Fitting a minibinder to glutathione peroxidase

The site on glutathione peroxidase considered here poses a problem of mixed chemistry. Prolines, valines and tyrosines offer nonpolar surface, but they sit among acidic glutamates and basic arginines, spread over both helices and loops. A binder has to cover the greasy parts while leaving the charges in contact with water or a suitable partner.

The target sequence was: MWIGLNAWPCYSGSTLEQFPVLNRLMTTFKDASFSILGFPCNQFGLQSPEENEETLSVLQYVRPGQGFLPNFPLFAKVDVNGHKEHPLYAYLKESCPFVNTIIGDTHRLHWSPVKVSDVRWNFEKFLVDADGIPIRRYDLKTSFDVIESDIHMLLKKDSASTDSSN

The starting design, an 85-residue minibinder, was: MTLKELYIEQLMAINVPDDGKPDPNMDAYYQQYANDTEEDPDFFRRAYVLYRRALRKENFAIARRIDQLVIAYEQLKAEEEAAAQ

Predicted starting complex, target first:
Amino acid sequence: MWIGLNAWPCYSGSTLEQFPVLNRLMTTFKDASFSILGFPCNQFGLQSPEENEETLSVLQYVRPGQGFLPNFPLFAKVDVNGHKEHPLYAYLKESCPFVNTIIGDTHRLHWSPVKVSDVRWNFEKFLVDADGIPIRRYDLKTSFDVIESDIHMLLKKDSASTDSSN
Amino acid sequence: MTLKELYIEQLMAINVPDDGKPDPNMDAYYQQYANDTEEDPDFFRRAYVLYRRALRKENFAIARRIDQLVIAYEQLKAEEEAAAQ
Repeated sequence: MWIGLNAWPCYSGSTLEQFPVLNRLMTTFKDASFSILGFPCNQFGLQSPEENEETLSVLQYVRPGQGFLPNFPLFAKVDVNGHKEHPLYAYLKESCPFVNTIIGDTHRLHWSPVKVSDVRWNFEKFLVDADGIPIRRYDLKTSFDVIESDIHMLLKKDSASTDSSN
Repeated sequence: MTLKELYIEQLMAINVPDDGKPDPNMDAYYQQYANDTEEDPDFFRRAYVLYRRALRKENFAIARRIDQLVIAYEQLKAEEEAAAQ
């Protein structure tokens, strides 16, 4: 089973760019053991101010708007950094090296403790294989073509290493 | 008048009446911006409050307008910071 994970705040201009492509990834891999798991987070510029029950309405009517509906699971808002970081993100960050060497301006880092492995910004992505092992981490600027190519490679590898009776 | 001042005026012209409901993320928001002397936290704080009220009233036209102002303001600040490098 393939799980794509994404730290996910809304309220930034990047939402218009990222969400439609995430739906396209789900469609591209609809016949594969692949999913995106979305975790709203309000730790970067306070760009996810909506309540959990409002997240779908924001996507649908505000940004991207125009009736947009995600075709992948969205979870309750989490902290990805600091003292209250979700255990899943502690695991992901520990297991997978950061992409961007710059953590940020210390006056704008609003969590403590600050770790070298911390998530840097909105839409940071972790590609997780069928065994639950984080393989690769992507920042906001990484092309979706790179991510798509890596998904293809993991699906090919997993097919080769599993029982072909399925 | 600067674009920054224009966006502040446009935000201040938006009227979403106070519904008396608390904003449970305001303490976290306030802590995150308490020591940021390089930001204008009043713009983002006001936008947050108005946006929350608009969502509770299901006034998505107003919510979208506030969202567009926040995006424009953030882009302007990012351009100013890049130019200061």

Every structure and outcome below came from a computer model, and none from an experiment. In each round, a script altered the best design so far, the parent sequence, and the result was compared with that parent.

In the starting model, the binder's third helix laid Tyr48, Tyr51, Arg52 and Leu55 along the target stretch from Pro49 to Val58. Its fourth helix met the target's Tyr11, Ser57 and Tyr61 through Arg63, while Tyr29 on its second helix touched the target's Leu46.

Round one made the change R64Q, and predicted binding stayed about the same. Arg64, on the binder's fourth helix, had hydrogen-bonded to the backbone of target Tyr61 and rested against Val62. Glutamine still rested on Val62 and bonded to that residue's backbone instead. A neutral hydrogen-bonding side chain apparently served as well as a positive one. The parent sequence kept its arginine.

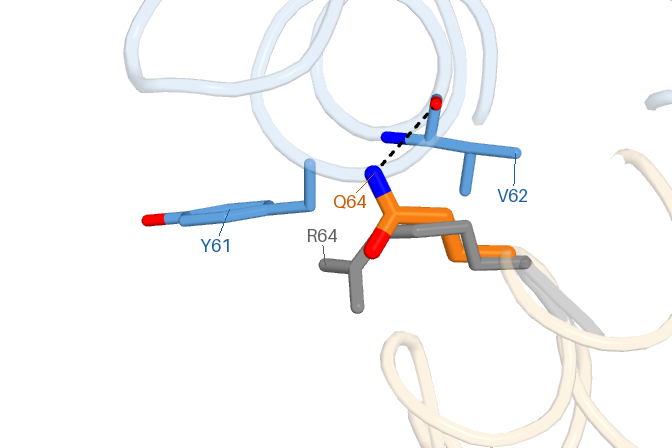
R64Q beside target Tyr61 and Val62, with the old side chain gray, the new one orange and the target's residues blue. The close-ups each come from a single predicted structure, whose polar contacts are dashed; some don't hold up in repeat predictions, and the text doesn't count them.

Round two tried N25I, which was computed to be roughly neutral. Asn25, on the second helix, had no consistent contact with the target, whereas isoleucine reached the target's Pro49 and Glu51. Placing a hydrocarbon beside a glutamate may have offset any gain from covering the proline. The change was not kept.

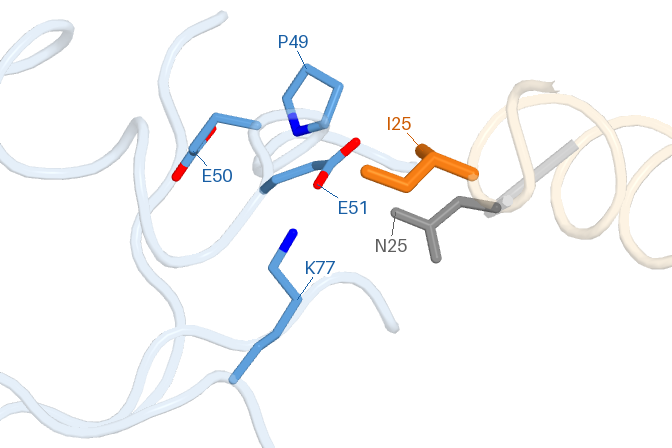
N25I with target Pro49, Glu50, Glu51 and Lys77.

Round three introduced E74T, with little effect on predicted binding. Glu74, on the fourth helix, had only grazed the target's Tyr11, Gly45 and Gln47, and the shorter threonine made no lasting contact. Elsewhere, binder Asp36 came to rest against target Arg108. The glutamate seemed to contribute little, and the parent sequence stood.

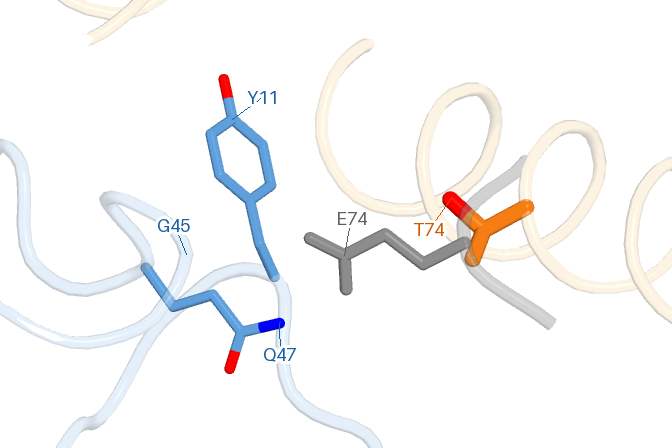
E74T with target Tyr11, Gly45 and Gln47.

Round four combined R56V and V70Q, and the design was predicted to bind more weakly. Position 56, on the third helix, just brushed target Glu54 as either arginine or valine. On the fourth helix, Val70 had sat against target Tyr11, and glutamine gave up that contact. Binder Tyr51 also lost Tyr11, and Ile71 lost target Arg63. Poorer nonpolar cover for the tyrosine ring was a plausible cause, though removing a positive charge near Glu54 may also have mattered. Both changes were dropped.

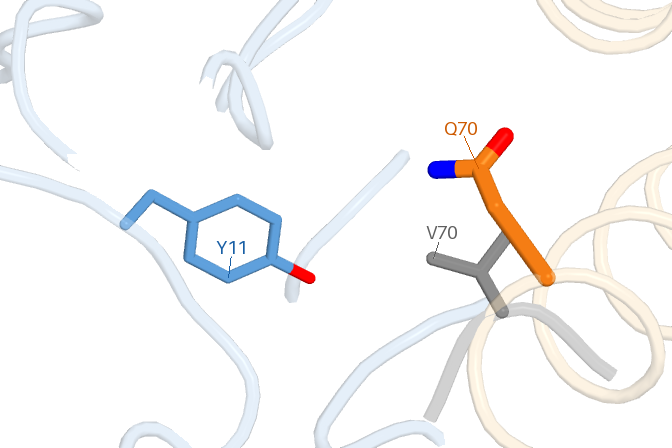
V70Q with target Tyr11.

Round five tested L55W, which was predicted to destabilize the complex severely. Leu55, on the third helix, had nestled against the target's Glu50, Glu54 and Val58. With tryptophan there, the model could no longer place the binder reliably. The likely explanation was size, since a rigid double ring needs much more room than a leucine and could have pushed the helices apart. Leucine stayed.

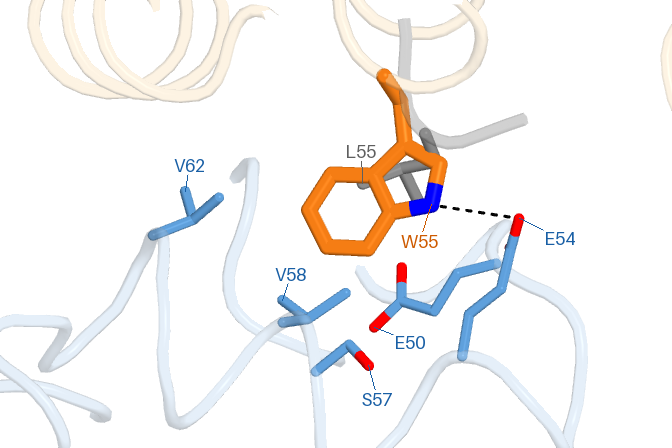
L55W with target Glu50, Glu54, Ser57, Val58 and Val62.

In round six, I71A left predicted binding essentially unchanged. Ile71, on the fourth helix, had leaned on target Arg63, which alanine could hardly reach. Losing most of that contact at no evident cost suggested that it bore little of the load. The parent sequence was retained.

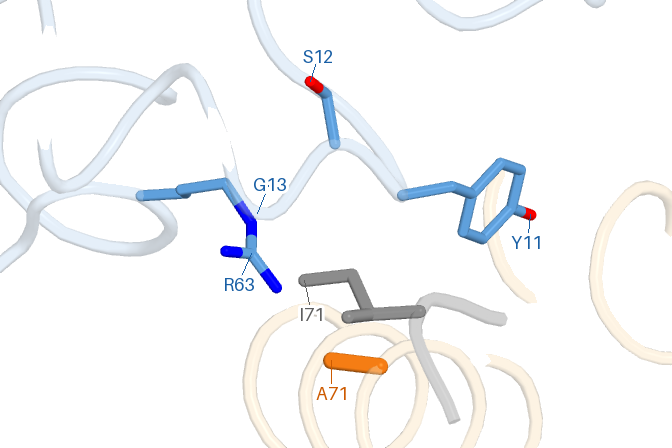
I71A with target Tyr11, Ser12, Gly13 and Arg63.

In round seven, I71T gave a predicted binder about as good as the parent sequence. Threonine replaced the isoleucine's packing against target Arg63 with a hydrogen bond to it. Such a bond competes with water, which may be why it brought no net gain. Position 71 thus tolerated large, small and polar side chains, and isoleucine remained.

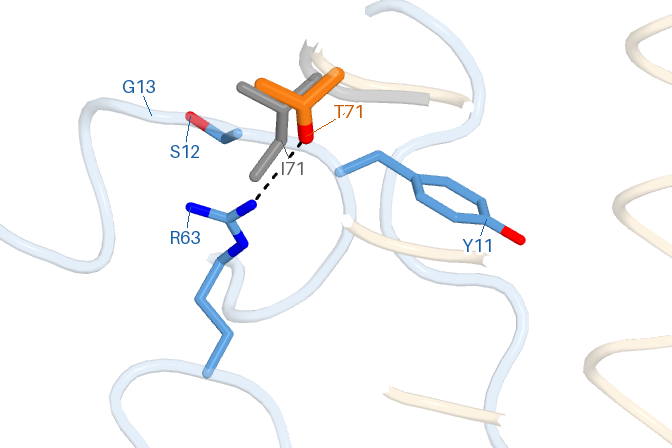
I71T with target Tyr11, Ser12, Gly13 and Arg63.

Round eight brought Y51F, and the computed effect was negligible. The binder's Tyr51, on the third helix, had lain against target Tyr11 and Pro49. Phenylalanine held both and added Cys10 and Val62, while binder Asp36 formed a salt bridge with target Arg108. The hydroxyl appeared dispensable, but the extra contacts did not make a better design, so the change was set aside.

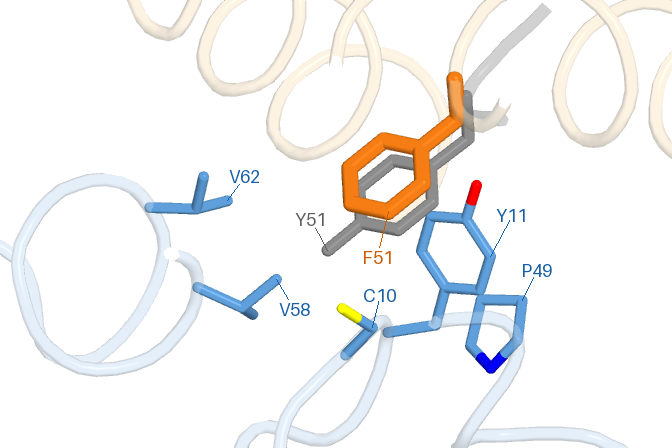
Y51F with target Cys10, Tyr11, Pro49, Val58 and Val62.

Round nine paired Y48L with D67I, and predicted binding held about level. On the third helix, leucine covered target Pro49 as Tyr48 had. On the fourth, isoleucine preserved Asp67's contact with target Tyr11 but lost Val62 and the salt bridge to Arg63.

The rest of the interface shifted too. Binder Asn25 gained a hydrogen bond to target Glu51, and Tyr29 settled on target Pro49 and bonded to its backbone. Meanwhile, binder Tyr51 left target Tyr11, and Arg52 left target Pro49 and Glu54. Gains and losses may have cancelled, and neither change was carried forward.

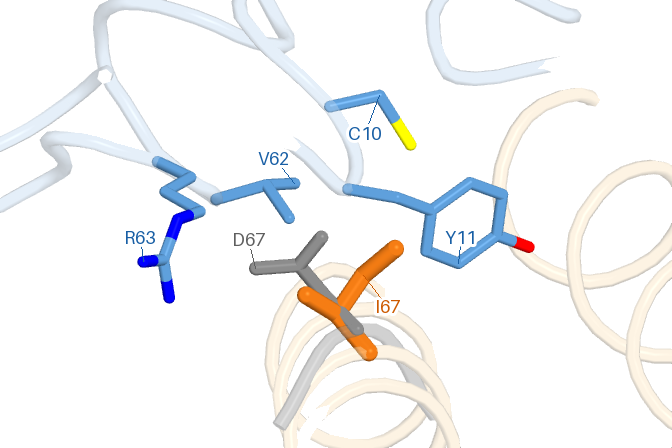
D67I with target Cys10, Tyr11, Val62 and Arg63.

Round ten applied Y51E and R52W, yielding a far poorer predicted binder. Tyr51 had covered target Tyr11 and Pro49, while its neighbor Arg52 lay on Pro49 and formed salt bridges with the target's Glu51 and Glu54. No dependable binding pose emerged for the variant. It traded a ring for a negative charge near an acidic patch and also removed that patch's positive partner. Either could have been damaging, and both changes were discarded.

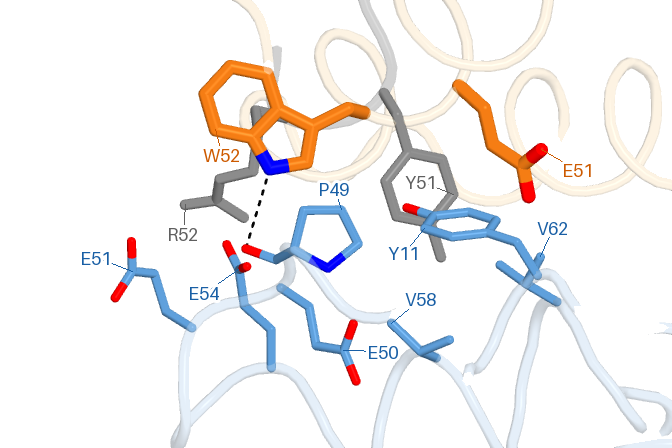
R52W and Y51E with target Tyr11, Pro49, Glu50, Glu51, Glu54, Val58 and Val62.

Round eleven joined E38Q with F60E, and predicted binding was much weaker. Glu38, in a binder loop, had no regular contact with the target, but Phe60, on the fourth helix, had pressed against target Ser57 and Tyr61. The model found no convincing arrangement for the new complex. Suspicion fell on the loss of Phe60, since a water-seeking carboxylate is a poor substitute for a ring beside a tyrosine, though the changes were not tested separately. Neither was kept.

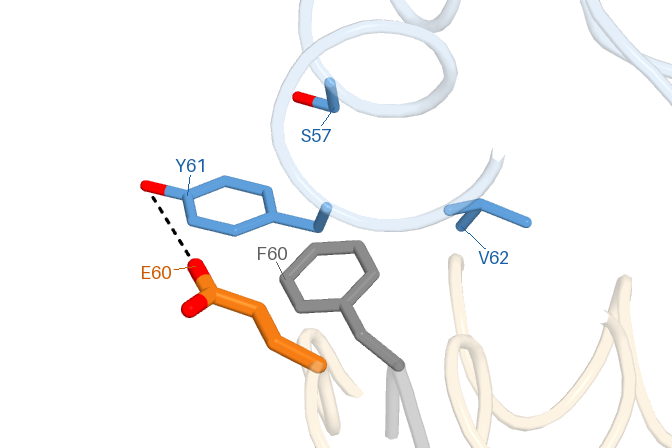
F60E with target Ser57, Tyr61 and Val62.

Round twelve made the change A34S, which was predicted to stabilize the complex. Neither alanine nor serine at this loop position made steady contact with the target, so direct contacts did not explain the gain. Serine might have favored a helpful loop shape, but that remained a guess. This design became the parent sequence.

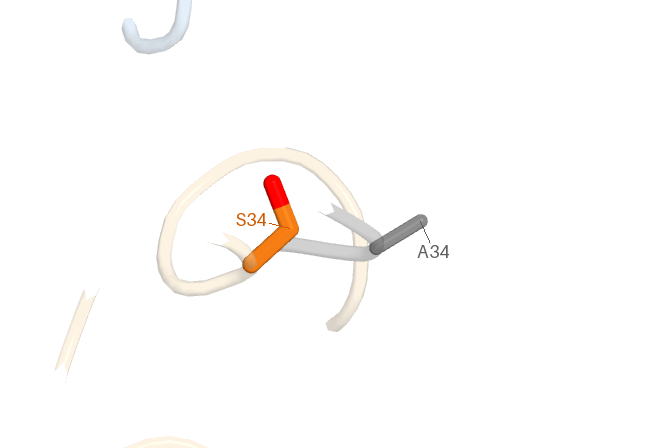
A34S, with the old binder laid onto the new pose and no target residue close enough to draw.

Round thirteen tried Y29S with R64E, a pair computed to be strongly unfavorable. In the new parent sequence, Tyr29 rested on target Leu46 and hydrogen-bonded to its backbone, whereas serine scarcely reached it. Glutamate at position 64 still touched target Val62 but lost the hydrogen bond to the Tyr61 backbone. Unlike arginine or glutamine, a charged glutamate cannot donate to a backbone carbonyl. Either loss could have contributed, and the pair was rejected.

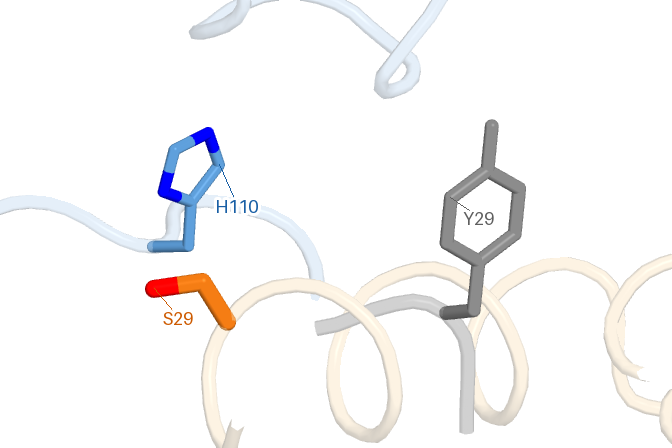
Y29S with target His110, the old binder laid onto the new pose.

Round fourteen tested Y48A, and the design was predicted to bind far more weakly. Tyr48 had covered target Pro49, while alanine lost that contact and only skimmed target Tyr11. Binder Tyr29 picked up Pro49, and Asn25 bonded to target Glu51, but these did not make up the difference. Since leucine had been tolerated here alongside D67I, the position probably needed nonpolar bulk more than an aromatic ring. Tyrosine stayed.

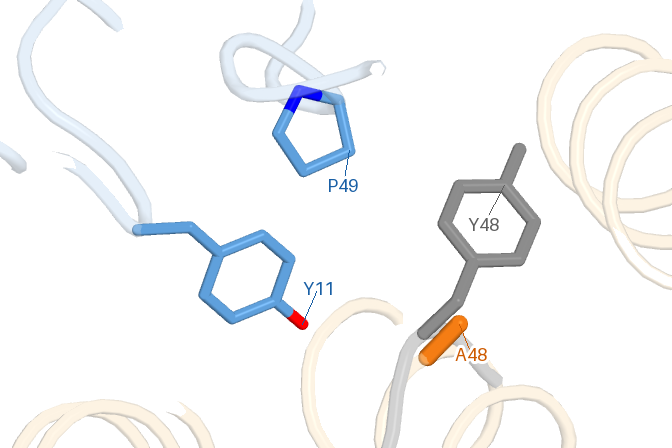
Y48A with target Tyr11 and Pro49.

Round fifteen combined E38P and A61E, and predicted binding was stronger. Neither position held a steady contact with the target before or after, leaving the gain unexplained by contacts. Proline may have stiffened the loop at position 38, and glutamate may have suited the binder's fourth helix at position 61, but their effects could not be separated. Both were kept.

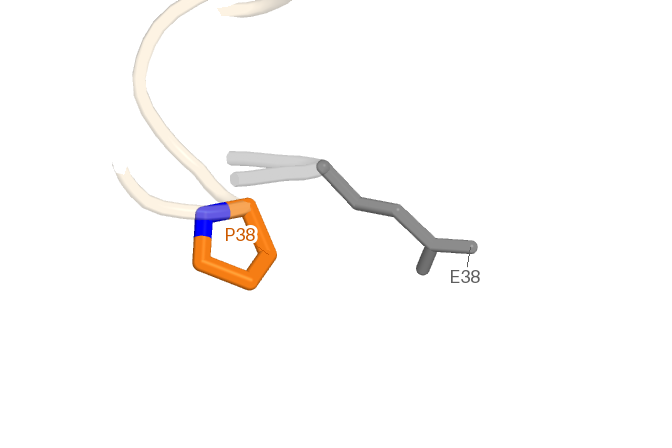
E38P, with no target residue close enough to draw.

That design was the best overall. It carried A34S, E38P and A61E, and was a far better predicted binder than the starting design, with a confidently modelled interface.

Its sequence was: MTLKELYIEQLMAINVPDDGKPDPNMDAYYQQYSNDTPEDPDFFRRAYVLYRRALRKENFEIARRIDQLVIAYEQLKAEEEAAAQ

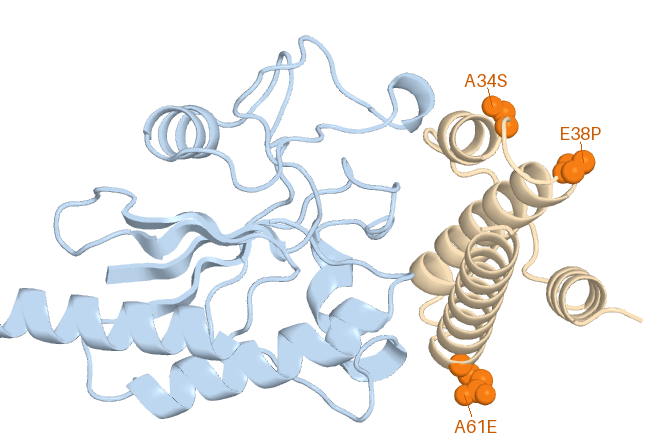
The whole final complex, with the target pale blue, the binder pale orange and the side chains that differ from the start as orange spheres.

None of the retained changes made steady contact with the target, yet the modelled interface differed from the starting one. Binder Gln32 now lay against the target's Gly45, Leu46 and His110, hydrogen-bonding to His110 and the Gly45 backbone. Binder Asp36 formed a salt bridge with target Arg108, and Arg64 was no longer among the steady contacts.

Taken together, the predictions favored a binder whose third helix carried a sizable nonpolar side chain at position 48 for target Pro49, an aromatic ring at 51, and leucine at 55 against target Glu50, Glu54 and Val58. Evidence from paired changes also supported Arg52 facing the target's glutamates, Phe60 against target Tyr61, Val70 against target Tyr11, and Tyr29 against target Leu46. Binder positions 25, 71 and 74 were forgiving, and position 64 accepted glutamine as well as arginine.

The predictions argued against shrinking position 48 to alanine or crowding position 55 with tryptophan, and, less certainly, against glutamate at 51, 60 or 64. They favored preserving the snug nonpolar center and its charged partners, and seeking gains in the binder's loop and other positions outside the contact surface.